Client: What is the target, and what do we start from?

Consultant: It is a DUF7674 domain-containing protein from Dinghuibacter, and the binder is a nanobody.

Client: The target sequence is: MGFGPEHRMINQYEVAACLKDELPQVSRGLSPLAALDVVANIQELTDYARKMASLMNLKEVRKCMVFAEKMYGKGNKYVRDVIENVFVFSFSTLFLGDRPRRKQLQALIPLSLYSVYVRQITAP

The starting nanobody is: QVQLVESGGGLVQAGDSLRLSCAASGRDFSRYDMGWFRQALGKEREFVAVIDHERGSTYYTDSVKGRFTISRDNAKNTVYLQMNSLKPEDTAVYYCARLDPPRPRGFRISRLKYYWGQGTQVTVSS

The predicted pose of the binder on its target:
């Protein structure tokens, strides 16, 4: 049982602050009350990632993936569940276009999130 | 059902301090996160401060960091907001809230639920 900054999990109230710091263009789409609502924050991230993917803006899609990976890897159960069920669950609709474009976008998915996605699509 | 009653608002001068209190009714106060929010005229209600129930960790919006302090007293079912170095832009109705955590169920996750008090007016004149 480890305690300290290196072992502390990110909770729901810290996600919004992280988002504002790392992707302010996403955070600006949220109402001030929604700032504490982790579902709203991750939905806005998901919508932004979808928009950037449709424009083939790979740099911005990568930023979204890295952010989601960080929240998933460091998050408590609530944060991890939201990443799985809002952001990762959206992967089937995130990528549009022909097969080469989809391959470029899919290559941006971090392994930890890809594993979640595979589990979602292969569940009985 | 929870009822929240704020008190301690008023008219003060810039630079003054003010302490808000929020008395909560109902059971299990110590098991819930509590927060303060504010709504200025013509603006949307915004987050000010939250205190978690597990460790008492506190979180603040940027504009109040270093000036405001949220605290709780579980024996009195009360949450406080100490507001120092008040500025005219702090003028708002301040609301206490109980925050019920979202509960994930498979691929569906409910939104954060708020239970609001009636609010107390804080007016800071220059």
């Amino acid at each position: 049982m480890g305690f300290g900054p290196e072992h502390r999990m990110i909770n729901q109230y810290e996600v919004a602050a992280c988002l504002k710091d790392e992707l302010p263009q996403v955070s600006r789409g949220l109402s001030p009350l929604a700032a504490l609502d982790v579902v709203a924050n991750i939905q806005e991230l998901t919508d932004y990632a979808r928009k950037m993917a449709s424009l083939m803006n790979l740099k911005e899609v990568r930023k979204c993936m890295v952010f989601a990976e960080k929240m998933y890897g460091k998050g408590n159960k609530y944060v991890r569940d939201v990443i799985e069920n809002v952001f990762v669950f959206s992967f089937s609709t995130l990528f549009l276009g022909d097969r080469p474009r989809r391959k470029q976008l899919q290559a941006l998915i971090p392994l930890s999130l890809y594993s979640v996605y595979v589990r979602q699509i292969t569940a009985p | 059902q929870v009822q929240l009653v704020e008190s301690g608002g008023g008219l003060v001068q810039a630079g003054d301090s003010l302490r808000l209190s929020c008395a909560a009714s109902g059971r299990d106060f110590s098991r819930y996160d509590m927060g303060w929010f504010r709504q200025a005229l013509g603006k949307e209600r915004e987050f000010v401060a939250v205190i978690d129930h597990e460790r008492g960790s506190t979180y603040y919006t940027d504009s109040v960091k270093g000036r405001f302090t949220i605290s709780r007293d579980n024996a009195k079912n009360t949450v406080y907001l100490q507001m120092n170095s008040l500025k005219p832009e702090d003028t708002a109705v301040y609301y206490c809230a109980r925050l019920d955590p979202p509960r994930p169920r498979g691929f569906r996750i409910s939104r954060l639920k708020y239970y609001w008090g009636q609010g107390t007016q804080v007016t800071v004149s220059s």

Where is the site?

Consultant: It is a mostly helical surface of the target, including Tyr13, Leu33, Leu36, Val39 and Asp81 to Asn85, plus the loop residues Asn11 and Asp37. Numbering is sequential along each chain, with no antibody scheme. All structures and binding outcomes here come from structure prediction, not from measurement.

Client: The first trial is L99R, in CDR3. What happens?

Consultant: It is predicted to destabilize the complex severely. Binder Leu99 rests against target Tyr13, and with arginine no reliable binding arrangement emerges. A long, charged side chain probably suits that aromatic contact poorly.

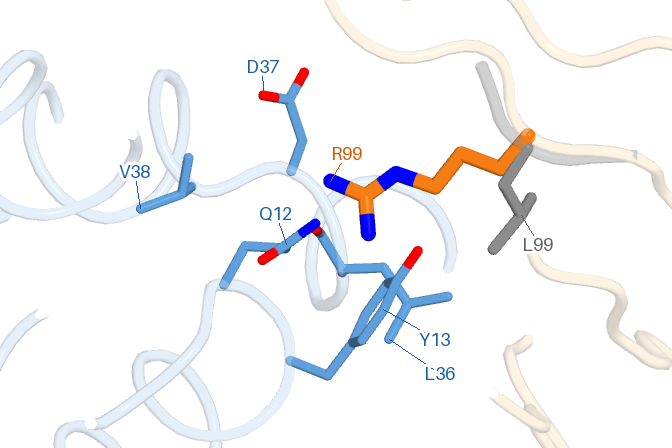
L99R overlaid on the earlier pose near target Tyr13, with the old side chain gray, the new one orange and target residues blue. These views use one predicted model apiece and draw its polar contacts as dashes; the text goes by what most predictions agree on, which may be fewer bonds.

Client: What about D33Y+G106S+R111V+Y114R?

Consultant: These are predicted to destabilize the complex greatly. In the parent sequence, Asp33 hydrogen-bonds to target Tyr13, Gly106 grazes target Asn85, Arg111 forms a salt bridge with target Asp37, and Tyr114 hydrogen-bonds to the backbone of target Leu33. The variant has no dependable placement, and no single change can be blamed.

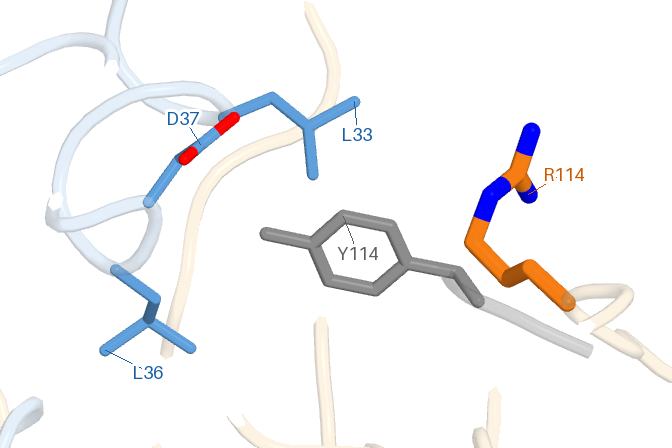
Y114R overlaid on the earlier pose, with target Leu33, Leu36 and Asp37.

Client: How does I109M fare?

Consultant: This CDR3 change is predicted to stabilize the complex. Methionine keeps isoleucine's contacts with target Val39, Asp81, Val82 and Asn85 and adds Val86, while binder Pro102 picks up target Val39. The longer, flexible side chain plausibly fits these valines better. Met109 enters the parent sequence.

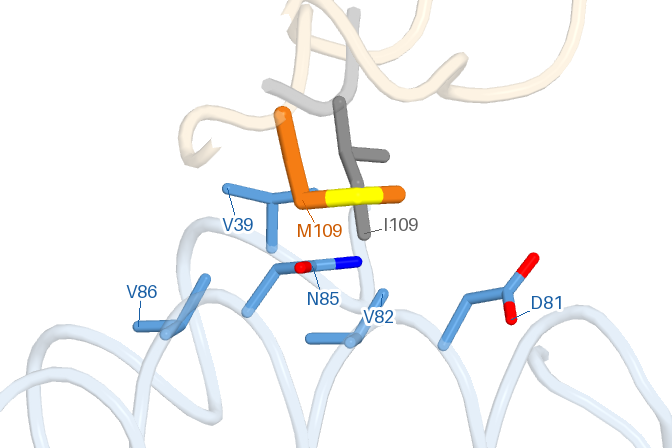
I109M with target Val39, Asp81, Val82, Asn85 and Val86.

Client: And L112I, in the same loop?

Consultant: It is predicted to stabilize the complex and is carried forward. Leucine touches target Leu36 and Asp37; isoleucine gives up Leu36 but makes a backbone hydrogen bond to Asp37. However, binder Arg111 loses its salt bridge and Tyr114 its hydrogen bond, so the contacts don't clearly explain the gain.

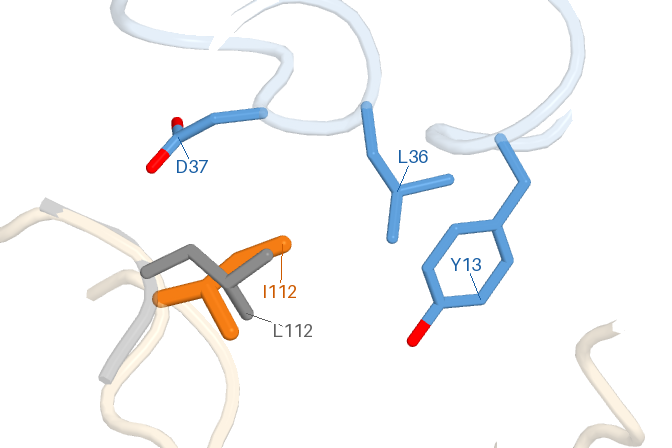
L112I with target Tyr13, Leu36 and Asp37.

Client: What does P102M do?

Consultant: The prediction is that it destabilizes the complex. Binder Pro102 lies against target Val39, whereas methionine finds no lasting partner. Binder Pro101 and Met109 also lose target Tyr78 and Val86, respectively, although the salt bridge and hydrogen bond just lost return. Proline's rigidity may help shape CDR3.

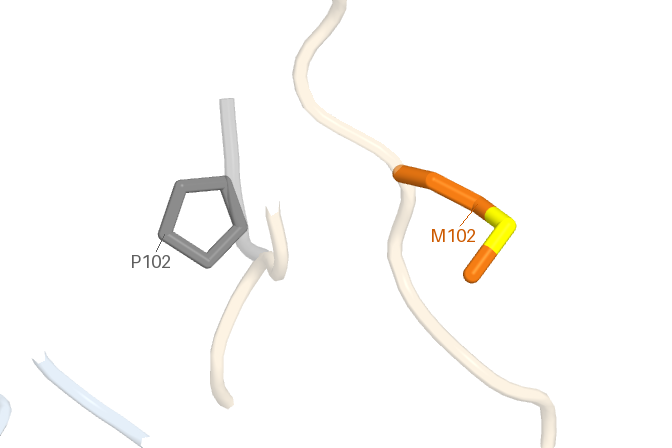
P102M with the old binder overlaid on the new pose and no target residue close enough to draw.

Client: How about R111Q?

Consultant: Glutamine is predicted to destabilize the complex. Binder Arg111 spans target Asp37, Val39 and Ala40, and the shorter, neutral replacement misses Ala40. That lost coverage may be the cost, since this parent sequence already lacks the salt bridge.

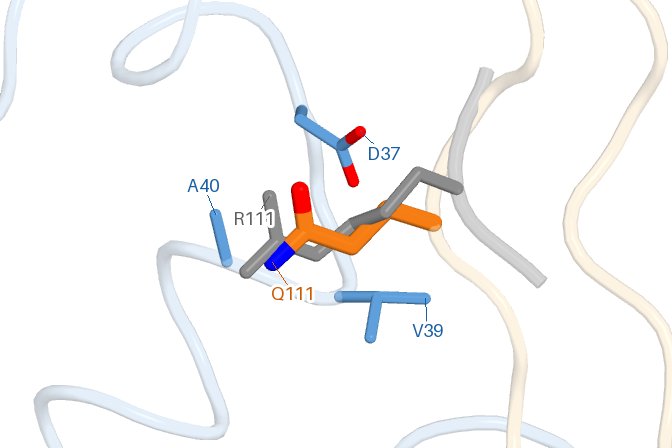
R111Q with target Asp37, Val39 and Ala40.

Client: What comes of D33H, in CDR1?

Consultant: A large destabilization of the complex is predicted. Binder Asp33 both touches and hydrogen-bonds to target Tyr13, and histidine leaves the nanobody without a credible docking position. This spot seems to need a small hydrogen-bond acceptor, which fits the earlier variant carrying tyrosine too.

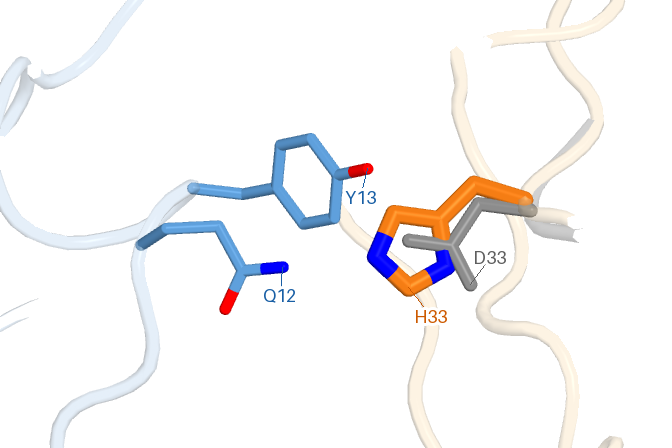
D33H overlaid on the earlier pose, with target Gln12 and Tyr13.

Client: And Y59R, in CDR2?

Consultant: It is predicted to destabilize the complex. Binder Tyr59 lies across target Asn11, Tyr13 and Glu14 and hydrogen-bonds to Asn11. Arginine drops Asn11 and bonds to the Tyr13 backbone instead, without forming a salt bridge to Glu14. Tyrosine's flat ring may fit this surface better.

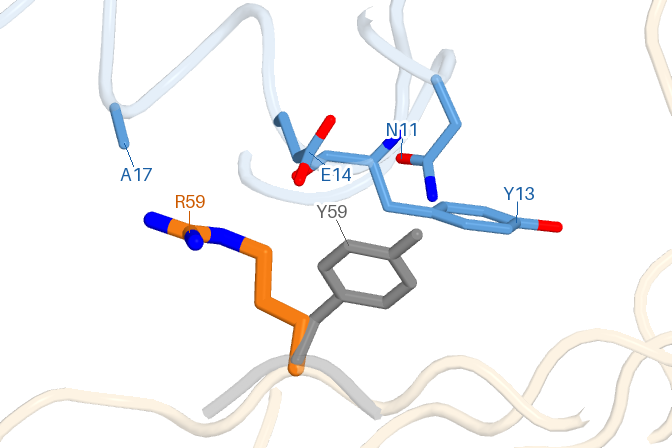
Y59R with target Asn11, Tyr13, Glu14 and Ala17.

Client: What is the outcome of S110D?

Consultant: The complex is predicted to be about as stable as before, so the parent sequence keeps Ser110. Serine only brushes target Val39, and aspartate brushes Val39 and Tyr78. Nearby contacts shuffle, but this CDR3 position appears peripheral.

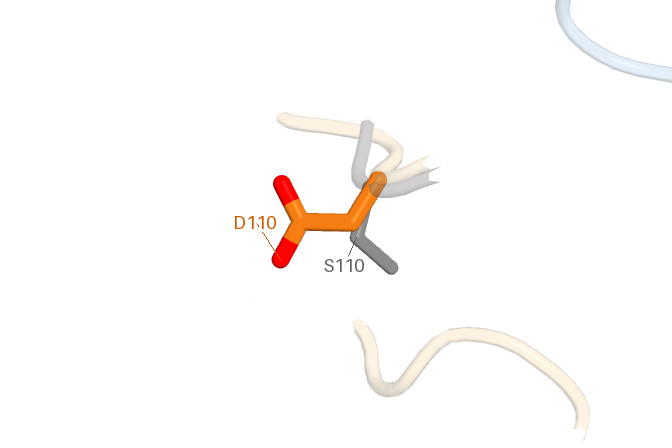
S110D, with no target residue close enough to draw.

Client: What about Y114I?

Consultant: That change is predicted to destabilize the complex. Binder Tyr114 leans on target Leu33, while isoleucine holds no consistent contact, and binder Ile112 loses its backbone bond to target Asp37. An aromatic ring probably covers this hydrophobic patch better than a short, branched side chain.

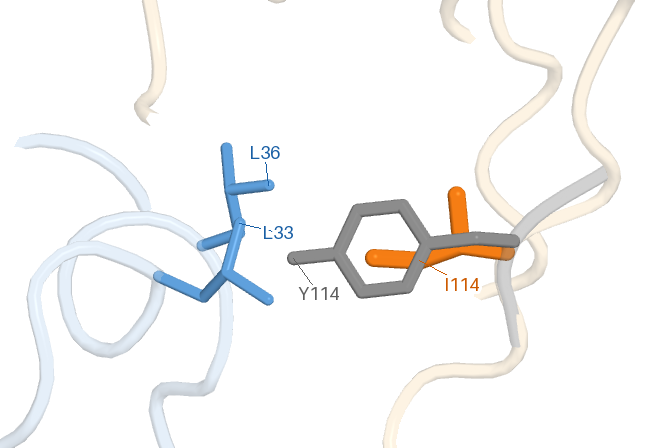
Y114I with target Leu33 and Leu36.

Client: How does R111H compare?

Consultant: It is predicted to leave the stability of the complex essentially unchanged, and Arg111 stays. Histidine covers target Asp37, Val39 and Ala40 as arginine does, and hydrogen-bonds to Asp37. Alongside glutamine, this suggests that coverage matters more than a full positive charge.

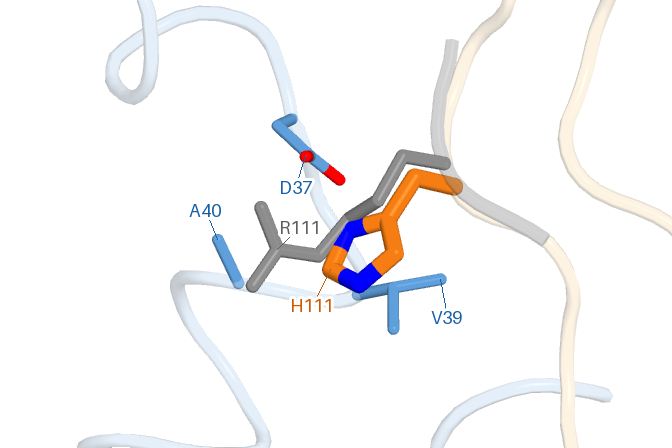
R111H with target Asp37, Val39 and Ala40.

Client: And P101L, in CDR3?

Consultant: Leucine is predicted to stabilize the complex and joins the parent sequence. Proline touches only target Tyr78, whereas leucine also reaches Gln12, and binder Asp33 gains a hydrogen bond to that glutamine. Bridging these parts of the site apparently outweighs binder Met109 losing target Val39 and Val86.

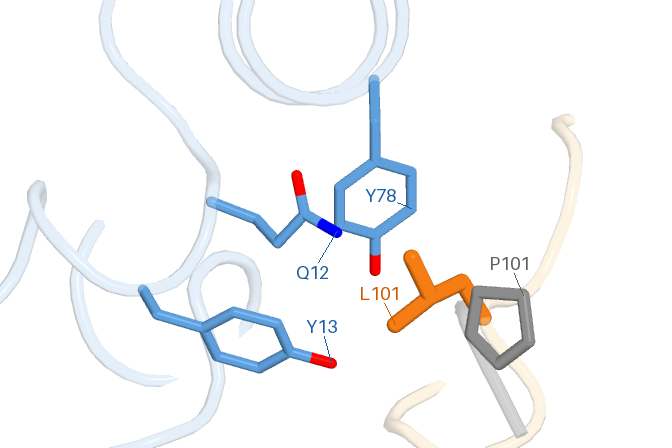
P101L with target Gln12, Tyr13 and Tyr78.

Client: What does P104R do?

Consultant: This CDR3 change is predicted to destabilize the complex. Proline sits against target Asp81 and Asn85; arginine keeps Asn85 and trades Asp81 for a salt bridge with Glu84. In this setting, the new charge pair may not repay the lost packing and rigidity.

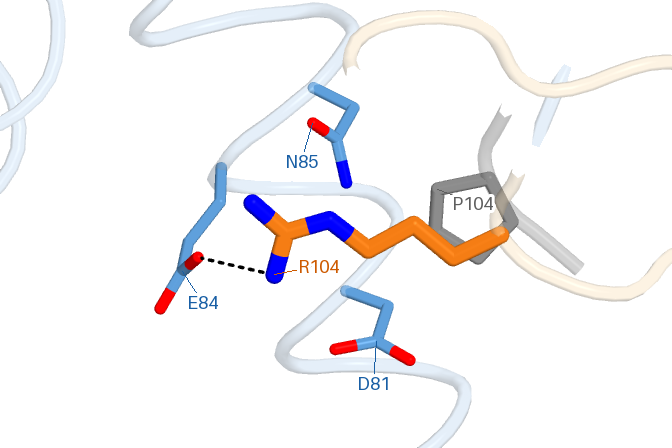
P104R with target Asp81, Glu84 and Asn85.

Client: What about I112L?

Consultant: Restoring leucine is predicted to destabilize the complex. It keeps the backbone bond to target Asp37 and regains Leu36, while binder Met109 shifts from target Tyr78 and Asp81 toward Val39 and Val86. The result agrees with L112I, though the contacts again offer no clear reason.

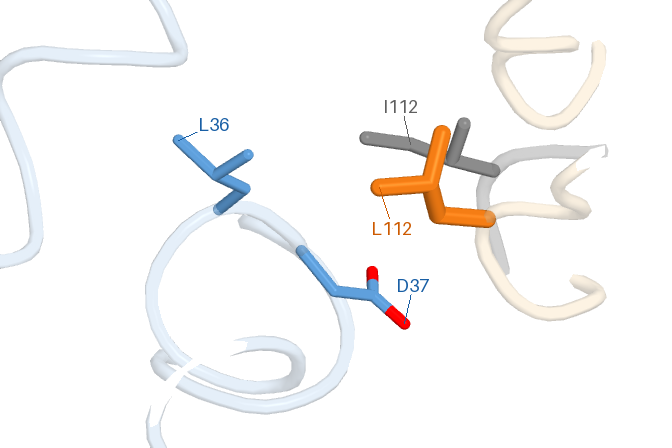
I112L with target Leu36 and Asp37.

Client: How does Y59W+P104L+S110W+R111L fare?

Consultant: The combination is predicted to destabilize the complex sharply. Binder Trp59, Trp110 and Leu111 touch the same target residues as their predecessors, while Leu104 keeps Asp81 but loses Asn85. Binder Asp52 also loses a hydrogen bond to target Asn11, and Leu101 slips off target Gln12. These modest shifts don't account for so large a drop or identify a culprit.

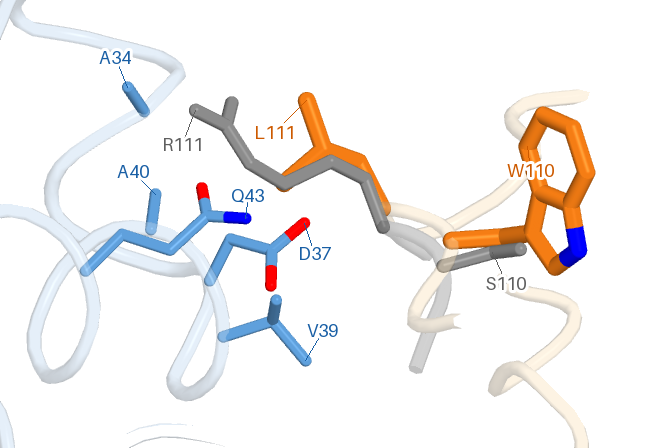
R111L+S110W with target Ala34, Asp37, Val39, Ala40 and Gln43.

Client: And P104R+S110T+I112L+Y114F?

Consultant: Together they are predicted to stabilize the complex, and all enter the parent sequence. Binder Arg104 only skims target Asn85, and Thr110, like serine, skims Val39. Leu112 adds target Leu36, and the ring at 114 moves from Leu33 to Leu36. Binder Glu54 gains a hydrogen bond to target Tyr78. P104R and I112L are each unfavorable alone, so context seems to matter, but no one change earns the credit.

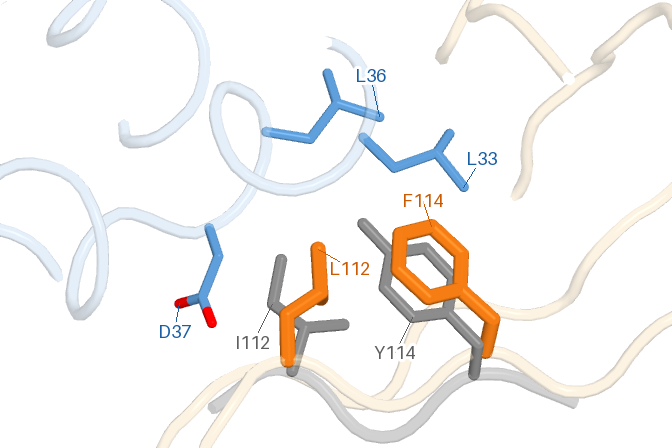
I112L+Y114F with target Leu33, Leu36 and Asp37.

Client: What about Y59F+R104I+L112I+F114V?

Consultant: This set is predicted to destabilize the complex heavily. Binder Phe59 loses target Asn11, Ile104 settles against Tyr78, Asp81 and Val82, Ile112 keeps leucine's contacts, and Val114 moves from Leu36 to Leu33. Binder Glu54 loses target Tyr78, and Arg111 its salt bridge to target Asp37. The polar losses may outweigh the new packing, though the changes can't be separated.

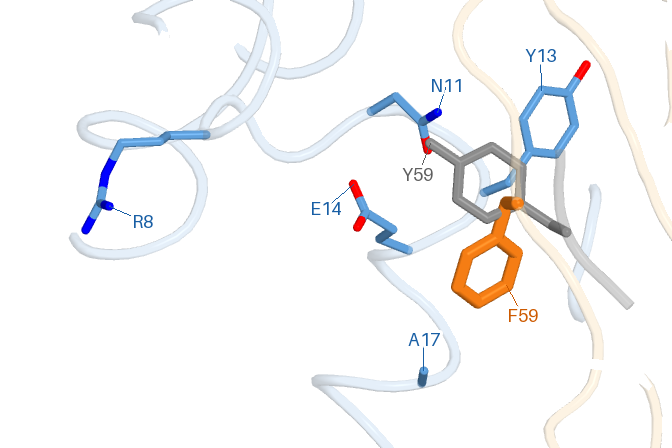
Y59F with target Arg8, Asn11, Tyr13, Glu14 and Ala17.

Client: Which design is best overall?

Consultant: The one carrying P101L+P104R+I109M+S110T+Y114F, with position 112 back at leucine. Its complex is predicted to be far more stable than the starting one, and its interface is modelled with confidence.

Its sequence is: QVQLVESGGGLVQAGDSLRLSCAASGRDFSRYDMGWFRQALGKEREFVAVIDHERGSTYYTDSVKGRFTISRDNAKNTVYLQMNSLKPEDTAVYYCARLDLPRRRGFRMTRLKFYWGQGTQVTVSS

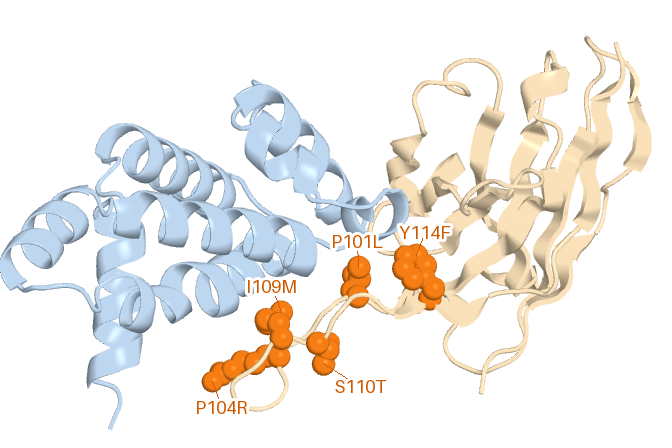
The whole final complex, with the target pale blue, the binder pale orange and side chains that differ from the start as orange spheres.

Client: So what does this target want from a binder?

Consultant: Around target Tyr13, the predictions favor a small acceptor at binder Asp33, a hydrophobic Leu99 and the ring of Tyr59. They favor Leu101 linking target Gln12 and Tyr78, proline at 102, and a flexible, nonpolar Met109 near target Asn85 and Val86. Across target Asp37, Val39 and Ala40, arginine or histidine suits binder position 111.

Target Leu33 and Leu36 take hydrophobic cover from framework Phe37, Phe47 and Trp116, untested here, and from an aromatic ring at binder position 114. Binder position 112 takes leucine or isoleucine depending on context, with its backbone bonding to target Asp37, while 104 also seems context-dependent and 110 tolerates small polar residues.

The predictions disfavor a bulky ring at binder position 33, arginine at 59 or 99, methionine at 102, glutamine at 111 and a short, branched side chain at 114.